The target is an ABM domain-containing protein: MLTRVVRMTFQEDKVEEFLENFHANKEKIRNFPGCHHLELWQDENFKNIFMTYSFWDDEAALNQYRDSELFKSVWAVTKPLFAEKPSAFSAKKMVELP

The starting antibody Fv, numbered sequentially along its heavy chain (HC) and light chain (LC), is: VH: QVQLVQSGAEVKKPGASVKVSCKASGYTFTDYAIHWVRQAPGQGLEWMGRIIIIDDWTKYAPRLQDRVTMTRDTSTSTVYMELSSLRSEDTAVYYCARIVFLPELGKDVWGQGTTVTVSS VL: DVVMTQSPLSLPVTLGQPASISCKSSQSLVGKGGDNDLNWFQQRPGQSPRRLIYKASNRLSGVPDRFSGSGSGTDFTLKISRVEAEDVGVYYCMQFLQFPFTFGQGTRLEIK

Modelled complex:
Amino acid sequence: MLTRVVRMTFQEDKVEEFLENFHANKEKIRNFPGCHHLELWQDENFKNIFMTYSFWDDEAALNQYRDSELFKSVWAVTKPLFAEKPSAFSAKKMVELP
Amino acid sequence: QVQLVQSGAEVKKPGASVKVSCKASGYTFTDYAIHWVRQAPGQGLEWMGRIIIIDDWTKYAPRLQDRVTMTRDTSTSTVYMELSSLRSEDTAVYYCARIVFLPELGKDVWGQGTTVTVSS
Amino acid sequence: DVVMTQSPLSLPVTLGQPASISCKSSQSLVGKGGDNDLNWFQQRPGQSPRRLIYKASNRLSGVPDRFSGSGSGTDFTLKISRVEAEDVGVYYCMQFLQFPFTFGQGTRLEIK
Repeated sequence: MLTRVVRMTFQEDKVEEFLENFHANKEKIRNFPGCHHLELWQDENFKNIFMTYSFWDDEAALNQYRDSELFKSVWAVTKPLFAEKPSAFSAKKMVELP
Repeated sequence: QVQLVQSGAEVKKPGASVKVSCKASGYTFTDYAIHWVRQAPGQGLEWMGRIIIIDDWTKYAPRLQDRVTMTRDTSTSTVYMELSSLRSEDTAVYYCARIVFLPELGKDVWGQGTTVTVSS
Repeated sequence: DVVMTQSPLSLPVTLGQPASISCKSSQSLVGKGGDNDLNWFQQRPGQSPRRLIYKASNRLSGVPDRFSGSGSGTDFTLKISRVEAEDVGVYYCMQFLQFPFTFGQGTRLEIK
């Protein structure tokens, strides 16, 4: 199980457009083959900073999503809305507590 | 069907405040922002501000920011616009609107307008 | 603030003839994605505003094809190829590029 985190900083006047796009596509992303979890986080102090937190079967499943028409269409709308370059990383869950 | 229904007309004296309600229905209220636009008699449209419903994040036109407050109640799907220290220049029709920035996702919806008259 | 300037402010037209409305912005309306963030609104007498055009040239669903938008940067035009009686009203350009969002002064279209 692969954990993927993407951190995005938006132009303040473009947050509405981002949220519309996310809400329109969140179910399609969540139900994409190999996706097991999806959350959207907002920074507590900066209303224009968001993070996605998702679980995938493995890196191959994530790459299938990132090569998909779904991802391409979502990203084409999202990328112009950034105030600065996003960051992303993948991680393995080492420990989980109840 | 998507609707925005506003509260009724108001008559106020200079120095008072007015609070206009805008009740949303027919869509997921927290998925969109609400914008407020006013129009003085015989004049053009003026953007007053907007509130992103899910996080209660407001942006106001600088000319009004010291006098306008926008709030929302998610339990009743209602947005409020309050304008304080009213002047005769604030006489206008006040509209709430759901503006859709990606028009392929849906249509804009406007409230019917609320006439606010400020007279001494 | 981005200032939006329309001309003419009053536009009497004969039914069936074309109409053209200009909007100029005080700064470029080109966003980071390369699109022009210029919108056109119509307000018929006694009604709430209605958006006709987004991103300078795209008609919204249900808008007749006699309406067309064009232009880029700071100069934009709304054209009506053949004016009909139902087109009477006031037309506004508006930008959503940056806060505060701003409208032009409006152009009143009337049948003469």

All structures and outcomes here come from computational prediction, and none is measured in an experiment.

What does LC K32R, in CDR-L1, do to the design? It ranks about the same, so the starting design remains the parent sequence, the best so far on which each trial builds. Lysine rests against target Q11 and hydrogen-bonds to the backbone of target F82. Arginine keeps the Q11 contact and bonds to the backbone of neighbouring A83 instead, suggesting that either long, positive side chain can reach these loops.

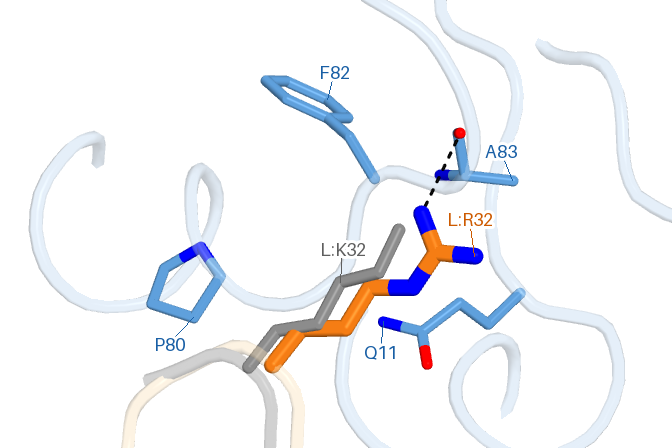
LC K32R is shown with the old side chain in gray, the new one in orange, and target Q11, P80, F82 and A83 in blue. Dashes in these pictures mark polar contacts in a single prediction; a bond that most other predictions lack is treated as absent in the text.

How does LC K32H fare at the same position? It ranks far lower and is dropped. The variant cannot be placed reliably on the target, so its contacts are unknown. Histidine is shorter than lysine or arginine and mostly uncharged, and it may fail to reach the target backbone as they do.

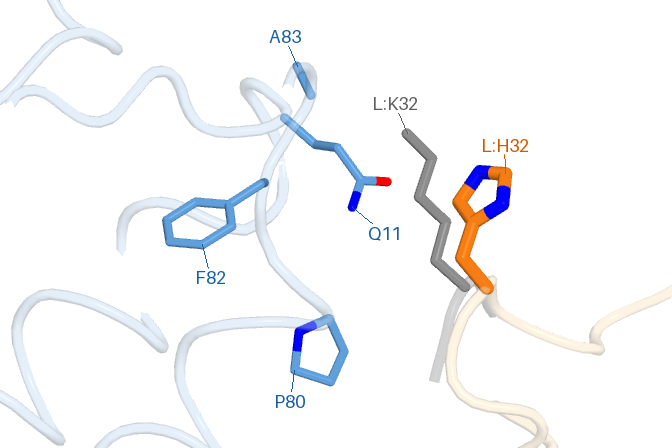
LC K32H is laid onto the earlier design's pose beside target Q11, P80, F82 and A83.

What follows from HC D55W in CDR-H2? Predicted binding is weaker, and the parent sequence stays. Aspartate both touches and hydrogen-bonds to Q42, on a target strand, whereas tryptophan keeps only the contact. Its large ring may fit this spot too poorly to make up for the lost bond.

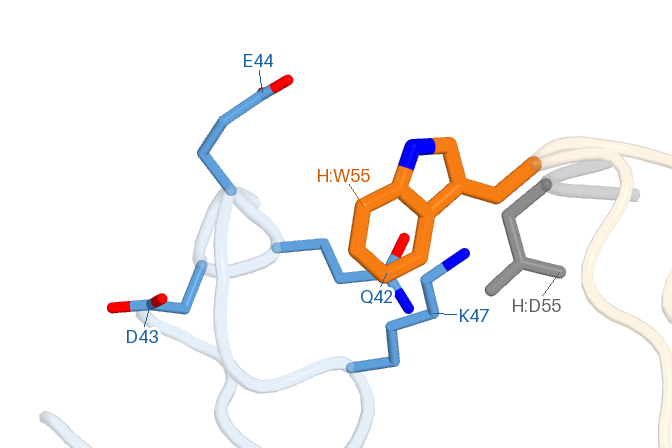
HC D55W appears with target Q42, D43, E44 and K47.

How does the design respond to HC A33N in CDR-H1? The modelled interaction gets much weaker, so alanine stays. Both residues lie against target E16, but asparagine gains no hydrogen bond, and adjacent HC Y32 loses its contact with target E20. There is probably little room here for a larger side chain.

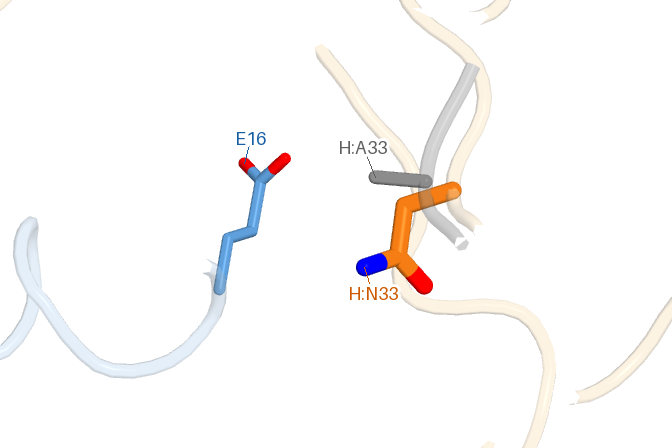
HC A33N is shown beside target E16.

What happens when HC D31Y/V100Y is combined with LC Q98K? This trial ranks far lower, and none of its changes is kept. In the parent sequence, HC D31 meets target H23, while HC V100 in CDR-H3 and LC Q98 in CDR-L3 only graze target E20 and D13, respectively. The variant has no dependable pose, so contacts cannot explain the drop or assign it to one change.

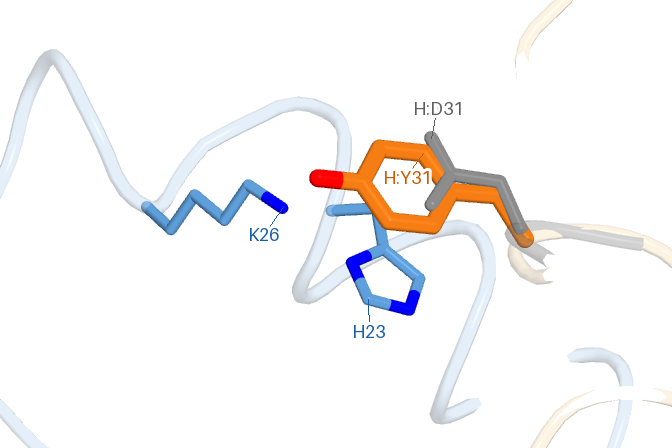
HC D31Y is laid onto the earlier design's pose near target H23 and K26.

What about HC D31Y together with LC L97I/F99L in CDR-L3? Predicted binding is much weaker, and the set is discarded. HC Y31 keeps the contact with target H23 and adds packing and a hydrogen bond to target K26. LC I97 skims target D13 and K14 as leucine does, and LC L99 still meets D13. These contacts do not account for the loss, but they show that a design can gain a hydrogen bond and still rank lower.

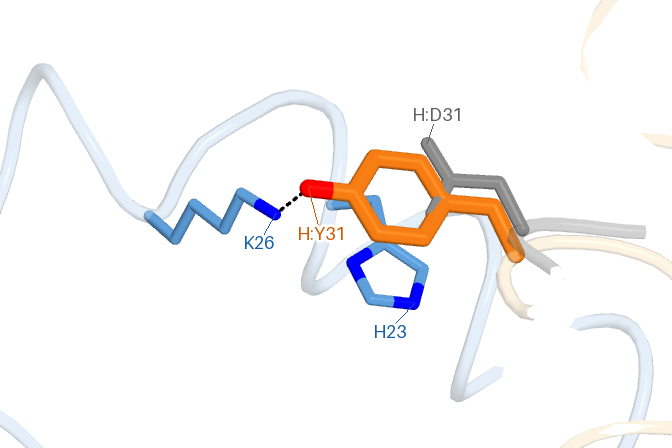
HC D31Y is shown with target H23 and K26.

Where does HC F101M, in CDR-H3, leave the design? It ranks higher and becomes the parent sequence. Like phenylalanine, methionine lies along target E16, E17 and E20 and keeps a backbone hydrogen bond to E20, although HC L102 no longer packs against E20. A flexible side chain may follow this helix surface better than a rigid ring, but the contacts alone do not establish that.

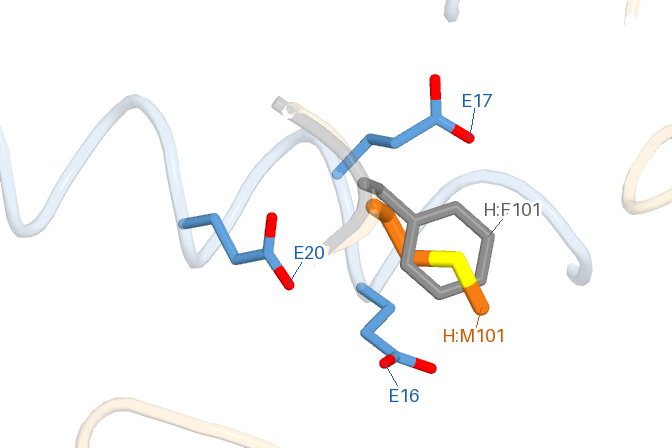
HC F101M appears alongside target E16, E17 and E20.

What is the effect of HC H35R/V100H with LC F99Y? The modelled interaction gets much weaker, leaving the parent sequence in place. In CDR-H1, HC R35 replaces a hydrogen bond to target E16 with a salt bridge. HC H100 bonds to target E20, which valine only brushes, and LC Y99 adds hydrogen bonds to target D13 and E16. Elsewhere, LC K55 gains a salt bridge with target E17, while HC D31 loses a hydrogen bond to target H23. Crowding or the cost of burying polar groups may outweigh the new bonds, though no single change can be blamed.

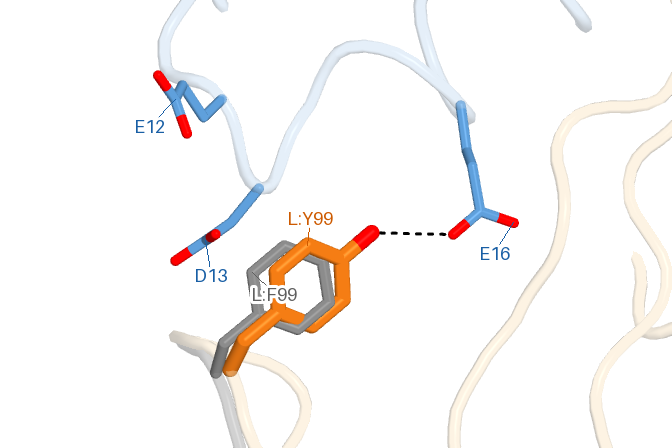
LC F99Y is shown with target E12, D13 and E16.

How does HC A33V compare with the parent sequence? It ranks far lower and is set aside. Valine still touches target E16, but HC Y32 loses target E20, HC I52 loses target E16, and HC D31 loses its hydrogen bond to target H23. Since polar asparagine and nonpolar valine both disturb their neighbours, size is the likely problem.

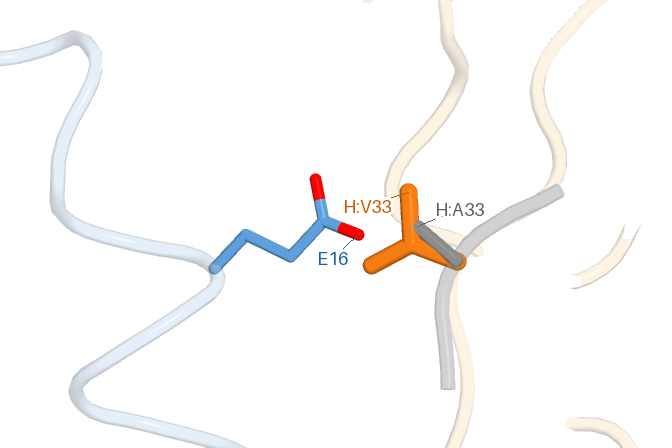
HC A33V appears next to target E16.

What does HC T30Q in CDR-H1 do? Predicted binding is essentially unchanged, and threonine is retained. Either residue makes only glancing contact with target H23, which suggests a peripheral position. HC D55 gains a backbone hydrogen bond to target K47 without evident benefit.

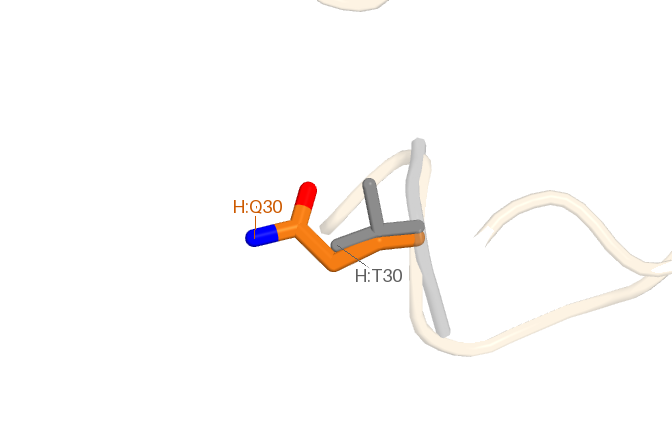
HC T30Q is shown with no target residue close enough to be drawn.

How does HC V100N turn out? The modelled interaction gets weaker, so valine remains. Asparagine, like valine, scarcely reaches target E20. HC D55 gains a backbone bond to target K47 and HC L102 regains its packing against target E20, but HC D31 loses its bond to target H23. These mixed shifts give no clear explanation, though valine may help support the shape of CDR-H3.

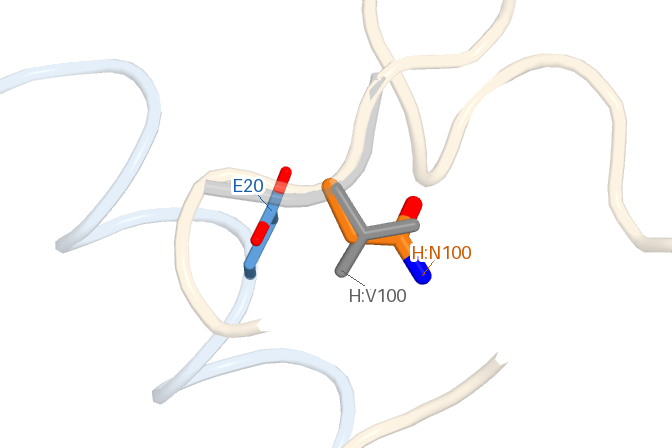
HC V100N is shown near target E20.

What comes of HC Y32A/I54L with LC K32S? The combination ranks lower and is not carried forward. HC A32 gives up tyrosine's contact with target E20, which HC L105 also loses. In CDR-H2, HC I54 brushes target L19 and H23, and leucine brushes only H23. LC S32 hydrogen-bonds to target Q11 and the P80 backbone in place of the F82 backbone. Reduced packing around E20 is a plausible cause, but the trial does not isolate it.

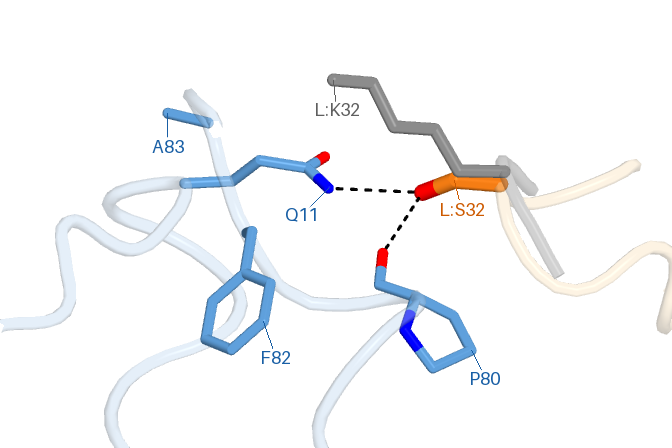
LC K32S appears with target Q11, P80, F82 and A83.

What happens with HC D55I? Predicted binding is stronger, and the change joins HC F101M in the parent sequence. Isoleucine sits against target Q42 without aspartate's hydrogen bond, and HC D31 also loses its bond to target H23. The Q42 bond therefore seems dispensable. Given the result with tryptophan, a compact nonpolar side chain probably fits here better than a bulky ring.

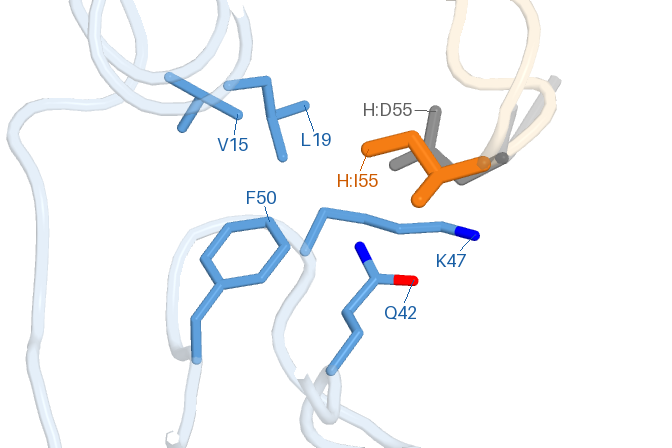
HC D55I is shown among target V15, L19, Q42, K47 and F50.

How does HC D31E/A33G/I54E fare? The modelled interaction gets stronger, and all three changes enter the parent sequence. HC E31 preserves the contact with target H23 and the salt bridge with target K26 that aspartate makes at this stage. HC G33 has only a faint contact with target E16, where alanine rests against it. HC E54 turns a marginal contact with target H23 into packing and a hydrogen bond. Meanwhile, HC I55 gains a backbone bond to target K47, and HC I52 loses contact with target L19. Glutamate's reach toward H23 and extra room near E16 could both help, but their contributions cannot be separated.

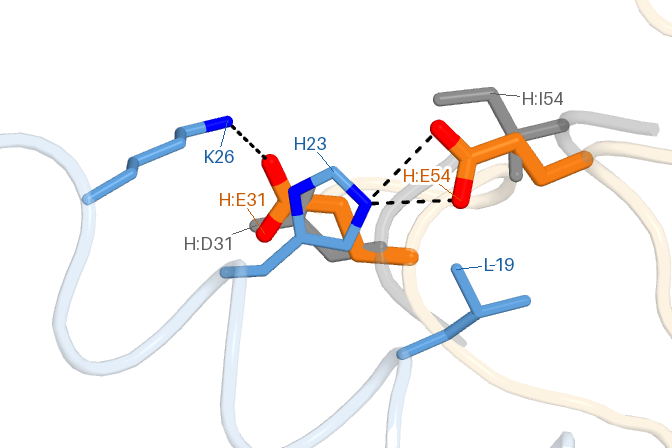
HC D31E/I54E is shown with target L19, H23 and K26.

What is the result of HC I52R/D56S/L105F, spanning CDR-H2 and CDR-H3? It ranks far lower, so the parent sequence stands. HC R52 forms a salt bridge with target E16 and touches target L19 instead of V15. HC S56 loses a faint contact with target K47, and HC F105 keeps target A24 but trades E20 for N21. Packing is also lost between HC Y32 and target E20, HC H35 and target E16, and HC E54 and target H23. The larger side chains may unsettle the fit along the helix, though none is tested alone.

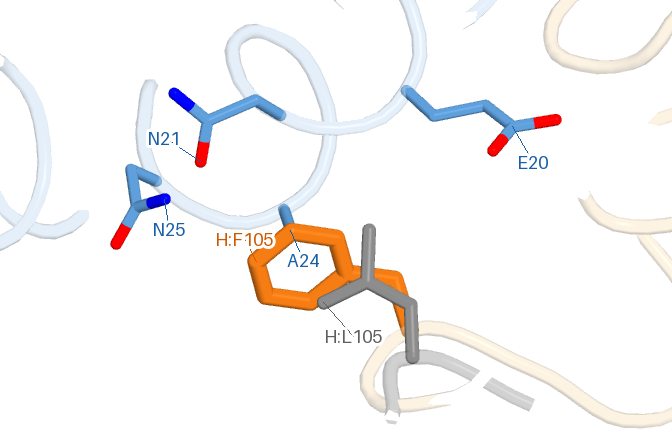
HC L105F appears with target E20, N21, A24 and N25.

The best design overall carries HC D31E/A33G/I54E/D55I/F101M with an unchanged LC. It ranks far higher than the start, and its interface is predicted with confidence.

Its sequence is: VH: QVQLVQSGAEVKKPGASVKVSCKASGYTFTEYGIHWVRQAPGQGLEWMGRIIIEIDWTKYAPRLQDRVTMTRDTSTSTVYMELSSLRSEDTAVYYCARIVMLPELGKDVWGQGTTVTVSS VL: DVVMTQSPLSLPVTLGQPASISCKSSQSLVGKGGDNDLNWFQQRPGQSPRRLIYKASNRLSGVPDRFSGSGSGTDFTLKISRVEAEDVGVYYCMQFLQFPFTFGQGTRLEIK

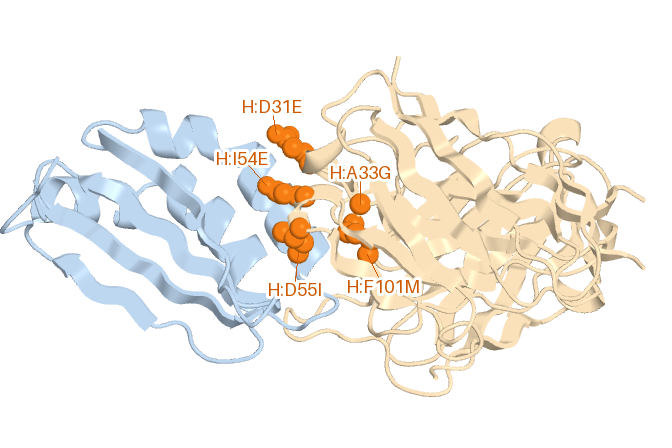
The whole final complex is shown with the target in pale blue, the binder in pale orange and the side chains that differ from the start as orange spheres.

What, then, does this target want from a binder? The predictions favor a close, uncrowded fit along its helical surface from V15 to K26. Target E16 is held by a hydrogen bond from HC H35, a salt bridge from HC R50 and packing from HC I52, with a tiny alanine or glycine at HC position 33. Around target E17, E20, N21 and A24, the favored design uses aromatic HC Y32, flexible HC M101 and aliphatic HC L102 and L105, with nonpolar HC V100 nearby. Acidic HC E31 and E54 suit the patch formed by target H23 and K26, and compact, nonpolar HC I55 suits target Q42.

On the target's loops, the predictions favor lysine or arginine at LC position 32. HC W57 and K59 meet target E12, aromatic LC F99 and F101 cover target D13, and LC D37 pairs with target K14, although no trial isolates these contacts.

The predictions disfavor enlarging HC position 33, tryptophan at HC position 55, asparagine at HC position 100 and histidine at LC position 32. Combinations that include HC D31Y or bring another arginine to target E16 also rank far lower despite their new polar bonds, so an added bond is best judged alongside the packing around it.